# Editing a minibinder against a lipocalin-like protein

The target was a lipocalin-like domain-containing protein from Hymenobacter, possibly represented by a single domain.

Target sequence: MKPHLCLLALLLTASACKKEKTELEKLPDATQTGSGAGAFLLDGQAWLPDDSKTINIGGSGGGGYLAKWRRTKTGCSLSLTFSKYSDRTGLNIYLPDVRKTGTFQFDQQASIMLGDRNPAYGLFSMNKSVSIPRLFLTGPTATGTLTITRFDTVAHIVSGTFEMTVKEETGPETHQITHGRFDYPF

Starting minibinder: DEEEEKKALKAFFDELFDLVKYYKKKGDPKEARKVLYQVLQEYKRQIMDDEELMDLHEENLEKLDKKFKA

The predicted pose of the binder on its target:
């Protein structure tokens, strides 16, 4: 038996596995129906939310949200929330003024202390609720984009796709968020 | 009642101001920012549907930011 044939067979199987269908296939489709789906790849691995039990911690009159469109001093901001309680991570996306479909750049300095004064940005959090969280933000050296593909104020549906690099606020670590999608009622 | 909610919000931000002073005196601003993040995000989630409380929250957040930087 020739060893070259076994090596060729291994290369063919490796090429088929390179499609990475298992992780990308785990993500919900990028729909525009208000399905409530929101997911992405975190460093190439599927990140799926599971926060239904944890959203009601506190139990006040302000509950959790997937998307919130609100008037601010400078426009109508859109806040998007992605929470995974089981591993204590989450992503928050802030868009300062959303009136229609379009693309936003995540390329300006942001801060949790700026609130509605922020540019468009993403914030990824680790170690939520049990320790001091690690915070990773977009900015001038860790950039990304978000495209709104549907913005419907009659049906109350906002949908889109995104990708970004996020960098630790107080350290050197970065993470890649790719193939992001959301299809949220608002 | 709106007056009681405004009192509670004021008291909450007074406590955050004291936290900022405490962590600034200890010289540990990284810890202060992380603790403030958790508290501020949870409170924002609770009041997000109330426009008056959100406006007051943003005003107090700006004041807190200025004091944190000073």
């Amino acid at each position: 038996m020739k060893p070259h044939l076994c090596l060729l067979a291994l290369l063919l199987t490796a090429s088929a596995c390179k499609k990475e269908k298992t992780e990308l296939e785990k993500l919900p489709d990028a729909t525009q129906t208000g399905s409530g789906a929101g997911a992405f790849l975190l460093d190439g691995q599927a990140w799926l939310p599971d926060d239904s039990k944890t959203i009601n911690i506190g139990g006040s009159g302000g509950g959790g949200y997937l998307a919130k469109w609100r008037r601010t001093k400078t426009g109508c901001s859109l806040s998007l929330t992605f929470s995974k309680y089981s591993d204590r991570t989450g992503l928050n996306i802030y868009l300062p003024d959303v009136r229609k479909t379009g693309t936003f750049q995540f390329d300006q300095q942001a801060s949790i202390m700026l609130g509605d004064r922020n540019p468009a940005y993403g914030l990824f959090s680790m170690n939520k609720s049990v320790s001091i969280p690690r915070l990773f933000l977009t900015g001038p050296t860790a950039t990304g984009t978000l495209t709104i593909t549907r913005f419907d104020t009659v049906a109350h549906i906002v949908s889109g796709t995104f990708e970004m690099t996020v960098k630790e606020e107080t350290g050197p670590e970065t993470h890649q968020i790719t193939h992001g999608r959301f299809d949220y009622p608002f | 009642d709106e007056e009681e909610e405004k009192k509670a919000l004021k008291a909450f931000f007074d406590e955050l101001f004291d936290l900022v002073k405490y962590y600034k005196k200890k010289g540990d601003p990284k810890e202060a920012r992380k603790v403030l993040y958790q508290v501020l995000q949870e409170y924002k989630r609770q009041i997000m549907d109330d426009e008056e409380l959100m406006d007051l929250h943003e005003e107090n957040l700006e004041k807190l930011d200025k004091k944190f930087k000073a």

The 70-residue binder met the target through helices 2 and 3 and the loop between them. Helix 2 set Y37 against the target's hydrophobic I112, L123 and L135, while helix 3 laid L61 and L64 on the target's M113. Binder residues R33, D49, D55 and D65 formed salt bridges with target residues E169, K68, R70 and R117, respectively.

All structures and binding outcomes here were computed, not measured. Each candidate was made from the best design so far and compared with it.

## K34L

K34, in binder helix 2, lay against the target's I132 and P133. With leucine there, predicted affinity increased, and the edit was kept. L34 touched target P133 and L135, a nonpolar surface that probably suited a branched hydrocarbon better than a charged lysine.

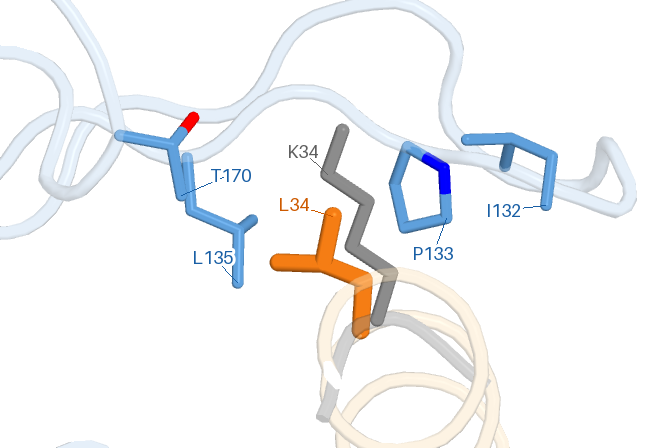
K34L beside target I132, P133 and L135, with the old side chain gray, the new one orange and target residues blue. Each close-up shows one of several predicted models, with close polar atoms joined by dashes; the text follows the consensus of the predictions, so the two can differ.

## Y37F

This edit removed the hydroxyl from the binder ring resting on target I112, L123 and L135. It was predicted to be tolerated but brought no gain, so tyrosine stayed. F37 kept the same partners, suggesting that the ring supplied most of the interaction.

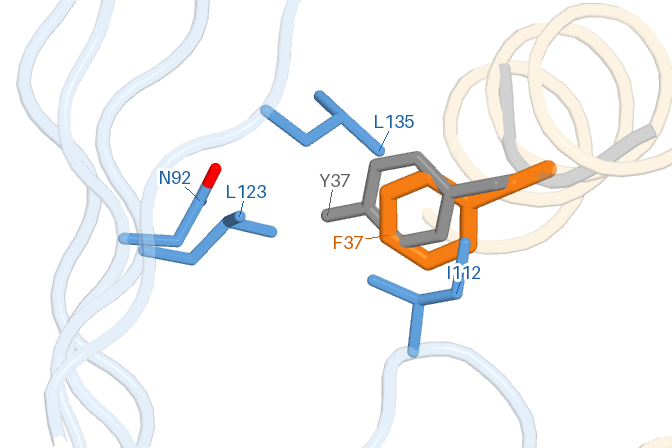
Y37F with target N92, I112, L123 and L135.

## R33T and E58D

Binder R33 bridged to target E169, hydrogen-bonded to S111 and touched I112. In helix 3, E58 lay on target G115 and D116, bonding to the latter's backbone despite their like charges. Shortening both was predicted to be severely damaging. No reliable binding arrangement emerged, and lost reach at either position could have been responsible.

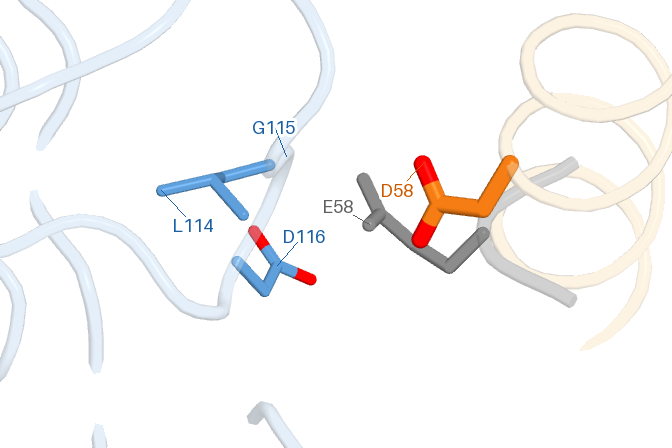
E58D near target L114, G115 and D116.

## Q38N and E58D

E58D was now paired with a shortening of binder Q38, which touched target P133. The candidate ranked far worse and could not be placed convincingly. The recurrence of E58D suggested that aspartate reached the target backbone poorly, although it was never tested alone.

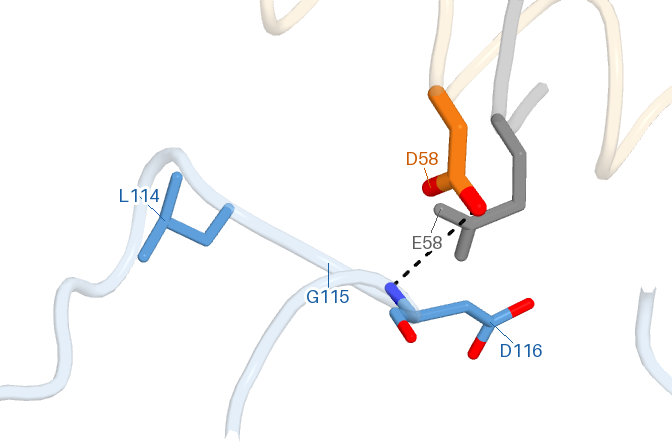
E58D with the target loop residues L114 to D116.

## E15A, R33K and E58Q

Binder E15, in helix 1, had no lasting target contact, while R33 and E58 engaged target E169 and D116. The predicted effect was neutral, and the edits were not retained. K33 kept only the salt bridge, and Q58 bonded to the backbones of target L114 and D116. A positive charge at 33 and a long polar side chain at 58 may have sufficed.

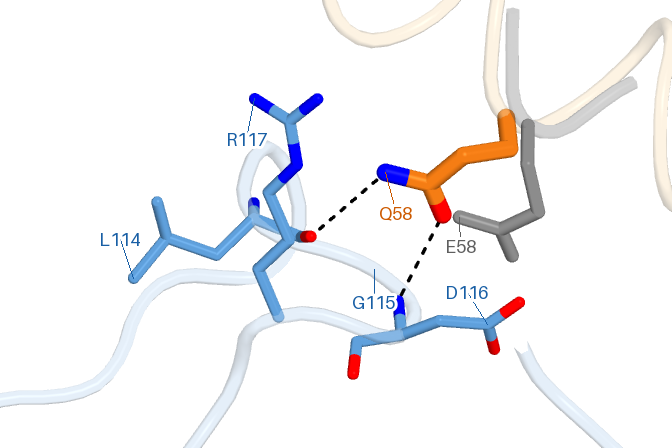
E58Q alongside target L114, G115, D116 and R117.

## L34F, R45Q and E62D

Binder L34 touched target P133 and L135, R45 met G63 and G64, and E62 rested on R117. The predicted effect of replacing all three was strongly negative. With no dependable model of the complex, the cost of a bulkier ring could not be separated from that of the two shorter side chains.

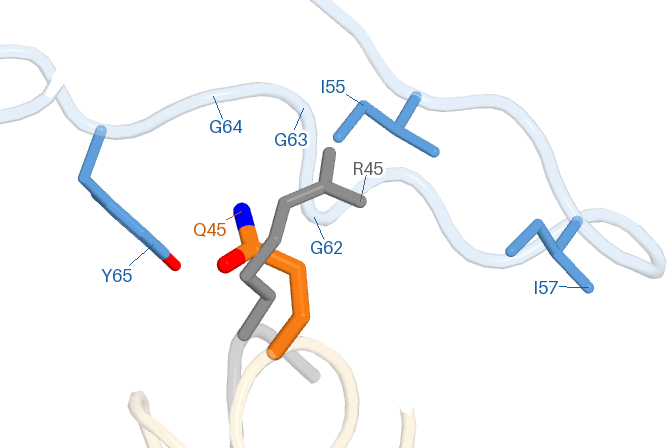
R45Q near target G62, G63, G64 and Y65.

## E51L and L64V

Both edits fell in binder helix 3, where E51 now had no steady partner and L64 grazed target M113. The candidate ranked much worse, its position on the target uncertain. Such sparse original contacts did not explain the loss.

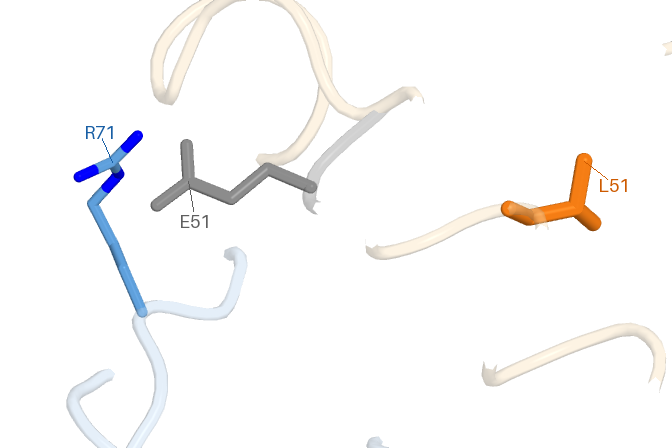
E51L near target R71, overlaid on the earlier design's pose.

## E51N and L61R

Here the binder's unengaged E51 became asparagine, and L61, which lay on target M113, became arginine. Predicted affinity decreased sharply. No credible complex was obtained, leaving it unclear which edit was responsible.

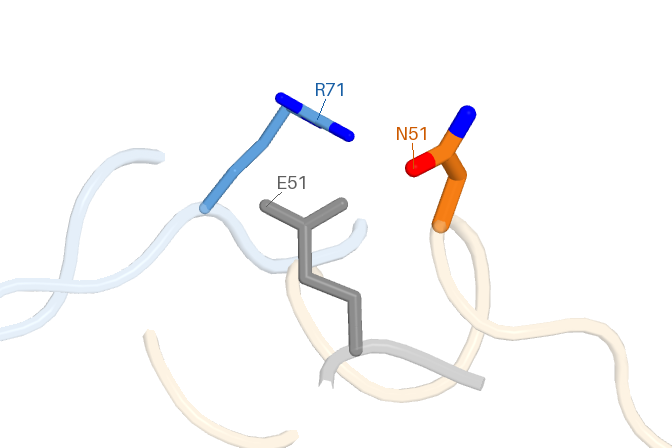
E51N and target R71, with the variant superimposed on the earlier pose.

## L36Y, M48V and E51R

Binder L36 brushed target M113, the loop residue M48 touched target Y65 and K68, and E51 lacked a stable contact. Together the edits were expected to hurt badly, and the binder found no well-defined placement. Arginine near the target's positive R70, R71 and K73 may have been repelled, though either other edit could also have contributed.

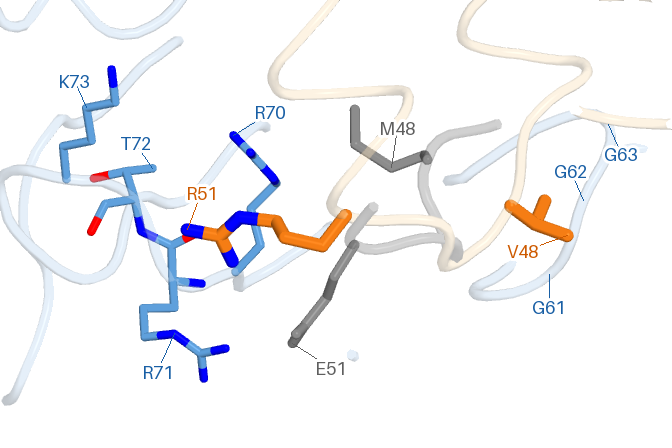
M48V and E51R on the earlier pose, with target G61 to G63 and R70 to K73.

## E4A, E51Q and E62Y

Neither E4, in binder helix 1, nor E51 held a target contact, whereas E62 leaned on target R117. This combination was predicted to be advantageous, and all three edits were carried forward. Q51 hydrogen-bonded to the backbone of target R71, Y62 lay against R117, and binder D55 regained its bridge to R70. The new hydrogen bond and an aromatic ring beside arginine were both plausible contributors.

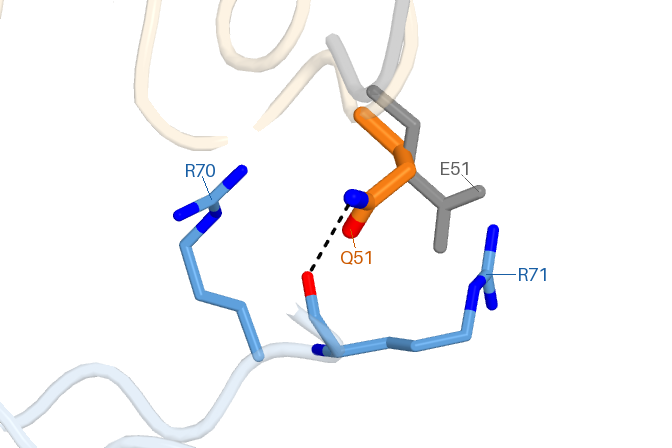
E51Q next to target R70 and R71.

## V35T and Q38E

In binder helix 2, V35 skimmed target I132 and P133, while Q38 touched K128 and P133 and bonded to the S129 backbone. Predicted affinity was essentially unchanged, so neither edit was adopted. E38 reproduced the glutamine's contacts, suggesting that length mattered more than charge, and T35 remained peripheral.

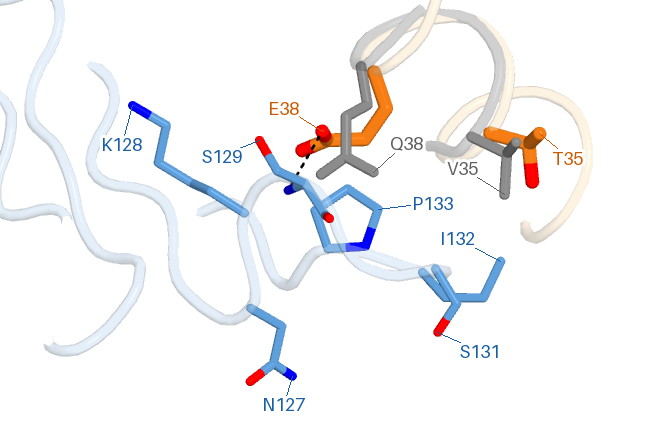
Q38E and V35T beside target K128, S129, I132 and P133.

## R45N and M48Y

At this stage binder R45 touched target S60, and M48 touched L66. The candidate ranked worse. N45 only grazed target L66 and T81, while Y48 rested on K68 instead of L66. Long, flexible side chains may have fitted this region better.

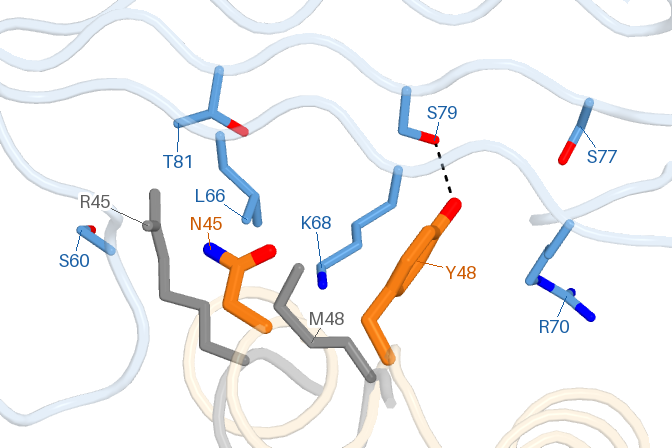
M48Y and R45N with target S60, L66, K68 and T81.

## L61R

Binder L61, lying on target M113, was now changed alone. The edit was predicted to be tolerated, without a gain, and leucine remained. R61 still touched M113 and added hydrogen bonds to the backbones of target I112 and M113. This cast suspicion on E51N in the earlier pairing, although the surrounding design had since changed.

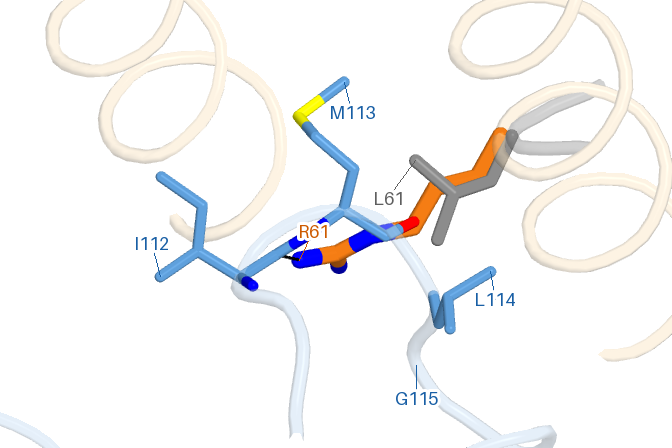
L61R against target I112, M113, L114 and G115.

## K30Q and R33K

Binder K30 touched target T170, and R33 engaged S111, I112 and E169. The predicted effect was positive, and both edits joined the best design so far. Q30 still touched T170, while K33 kept I112 and the E169 bridge but lost S111. Binder Y37 also reached target S125. The S111 hydrogen bond thus seemed dispensable, but the gain could not be assigned to one edit.

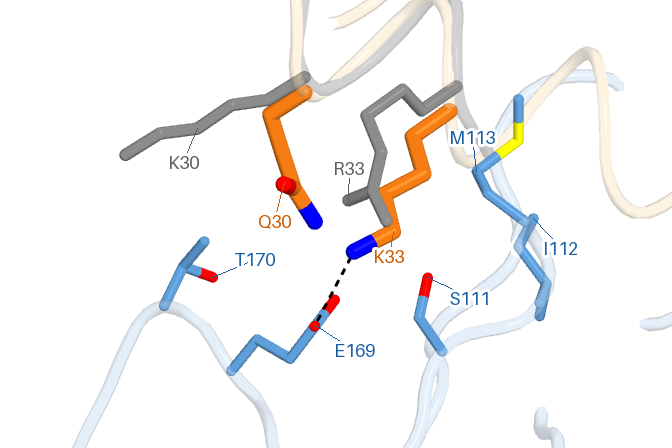
R33K and K30Q with target S111, I112, E169 and T170.

## E31W and M54W

Tryptophan replaced binder E31, beside target I132, and M54, beside target R70. The pair was predicted to be highly damaging. Both rings kept the old partners, while binder Y37 lost target S125. Their bulk may have disturbed the fit, but the contacts hardly accounted for so large a drop.

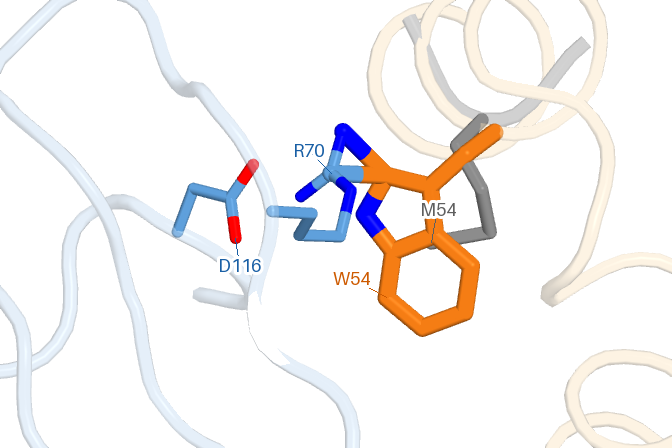
M54W near target R70 and D116.

## E58I and F68M

Binder E58 bonded to the backbone of target D116, and F68, late in helix 3, touched target M113. Predicted affinity decreased steeply, with no trustworthy arrangement of the complex. Isoleucine's side chain cannot hydrogen-bond, which fitted a need for polar reach at 58, though losing the F68 ring may also have mattered.

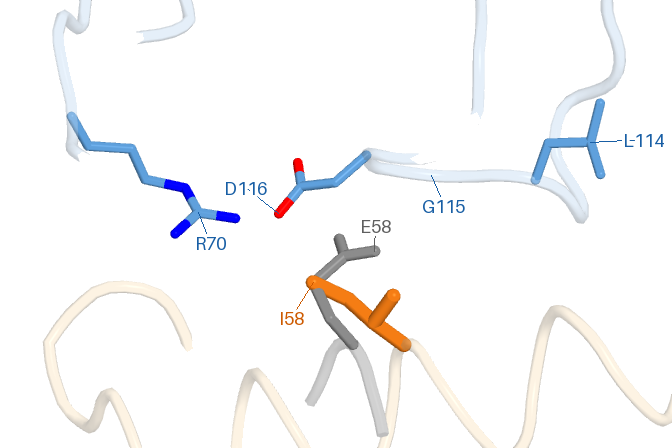
E58I placed on the earlier pose, with target R70, L114, G115 and D116.

## K44Q

K44, in binder helix 2, made no persistent target contact. Glutamine there was expected to hurt and was not kept. Q44 was equally unengaged, but binder L36 lost target M113 and Y37 lost S125, while Q38 gained a bond to the S131 backbone. Any effect was probably indirect.

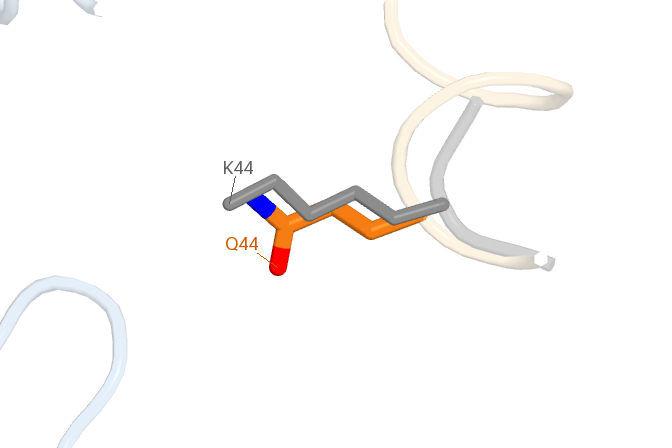
K44Q, with no target residue near enough to draw.

## H57F and E59D

Neither H57 nor E59, both in binder helix 3, had a steady target partner. The candidate ranked better, and both edits were kept. D59 formed a salt bridge with target K73, a plausible source of the gain. F57 stayed out of contact, though an effect within the binder could not be excluded.

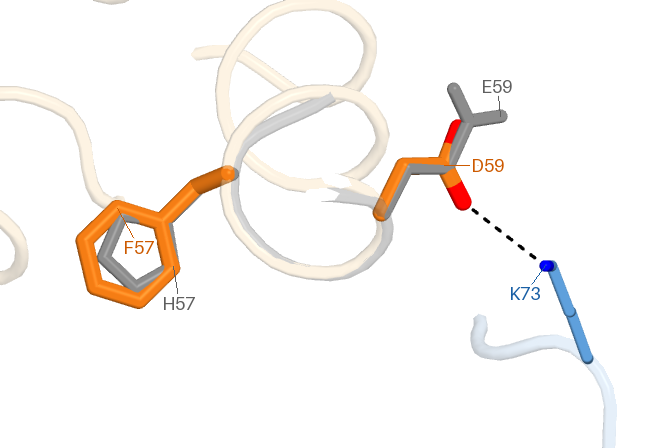
E59D and H57F with target K73.

## The final design

That candidate was the best overall. It carried E4A, K30Q, R33K, K34L, E51Q, H57F, E59D and E62Y, ranked far better than the start, and had a confidently predicted interface.

Final sequence: DEEAEKKALKAFFDELFDLVKYYKKKGDPQEAKLVLYQVLQEYKRQIMDDQELMDLFEDNLYKLDKKFKA

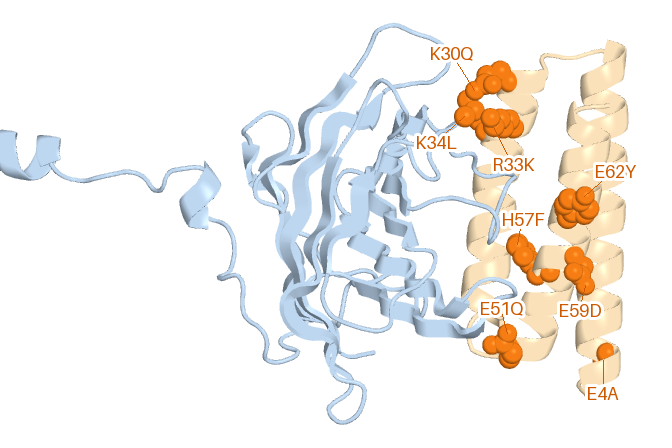
The final complex, with the target pale blue, the binder pale orange and side chains changed from the start as orange spheres.

## What this target wants from a binder

The predictions favored hydrophobic contacts bordered by polar ones. On binder helix 2, that meant leucine at 34 against target I132, P133 and L135, and an aromatic ring at 37 against I112, L123 and L135. Binder L36, L61 and L64 covered target M113, with arginine also tolerated at 61.

Around these, the favored design had a positive residue at 33 for target E169, and aspartates at 49, 55, 59 and 65 for target K68, R70, K73 and R117. It used glutamine at 51 and glutamate at 58 to reach the target backbone, with glutamine an apparent alternative at 58, and tyrosine at 62 beside R117.

The predictions argued against K44Q and, less certainly because these edits came in combinations, against shortening 33 to threonine, aspartate or isoleucine at 58, leucine, asparagine or arginine at 51, replacing R45 or M48, and paired tryptophans at 31 and 54.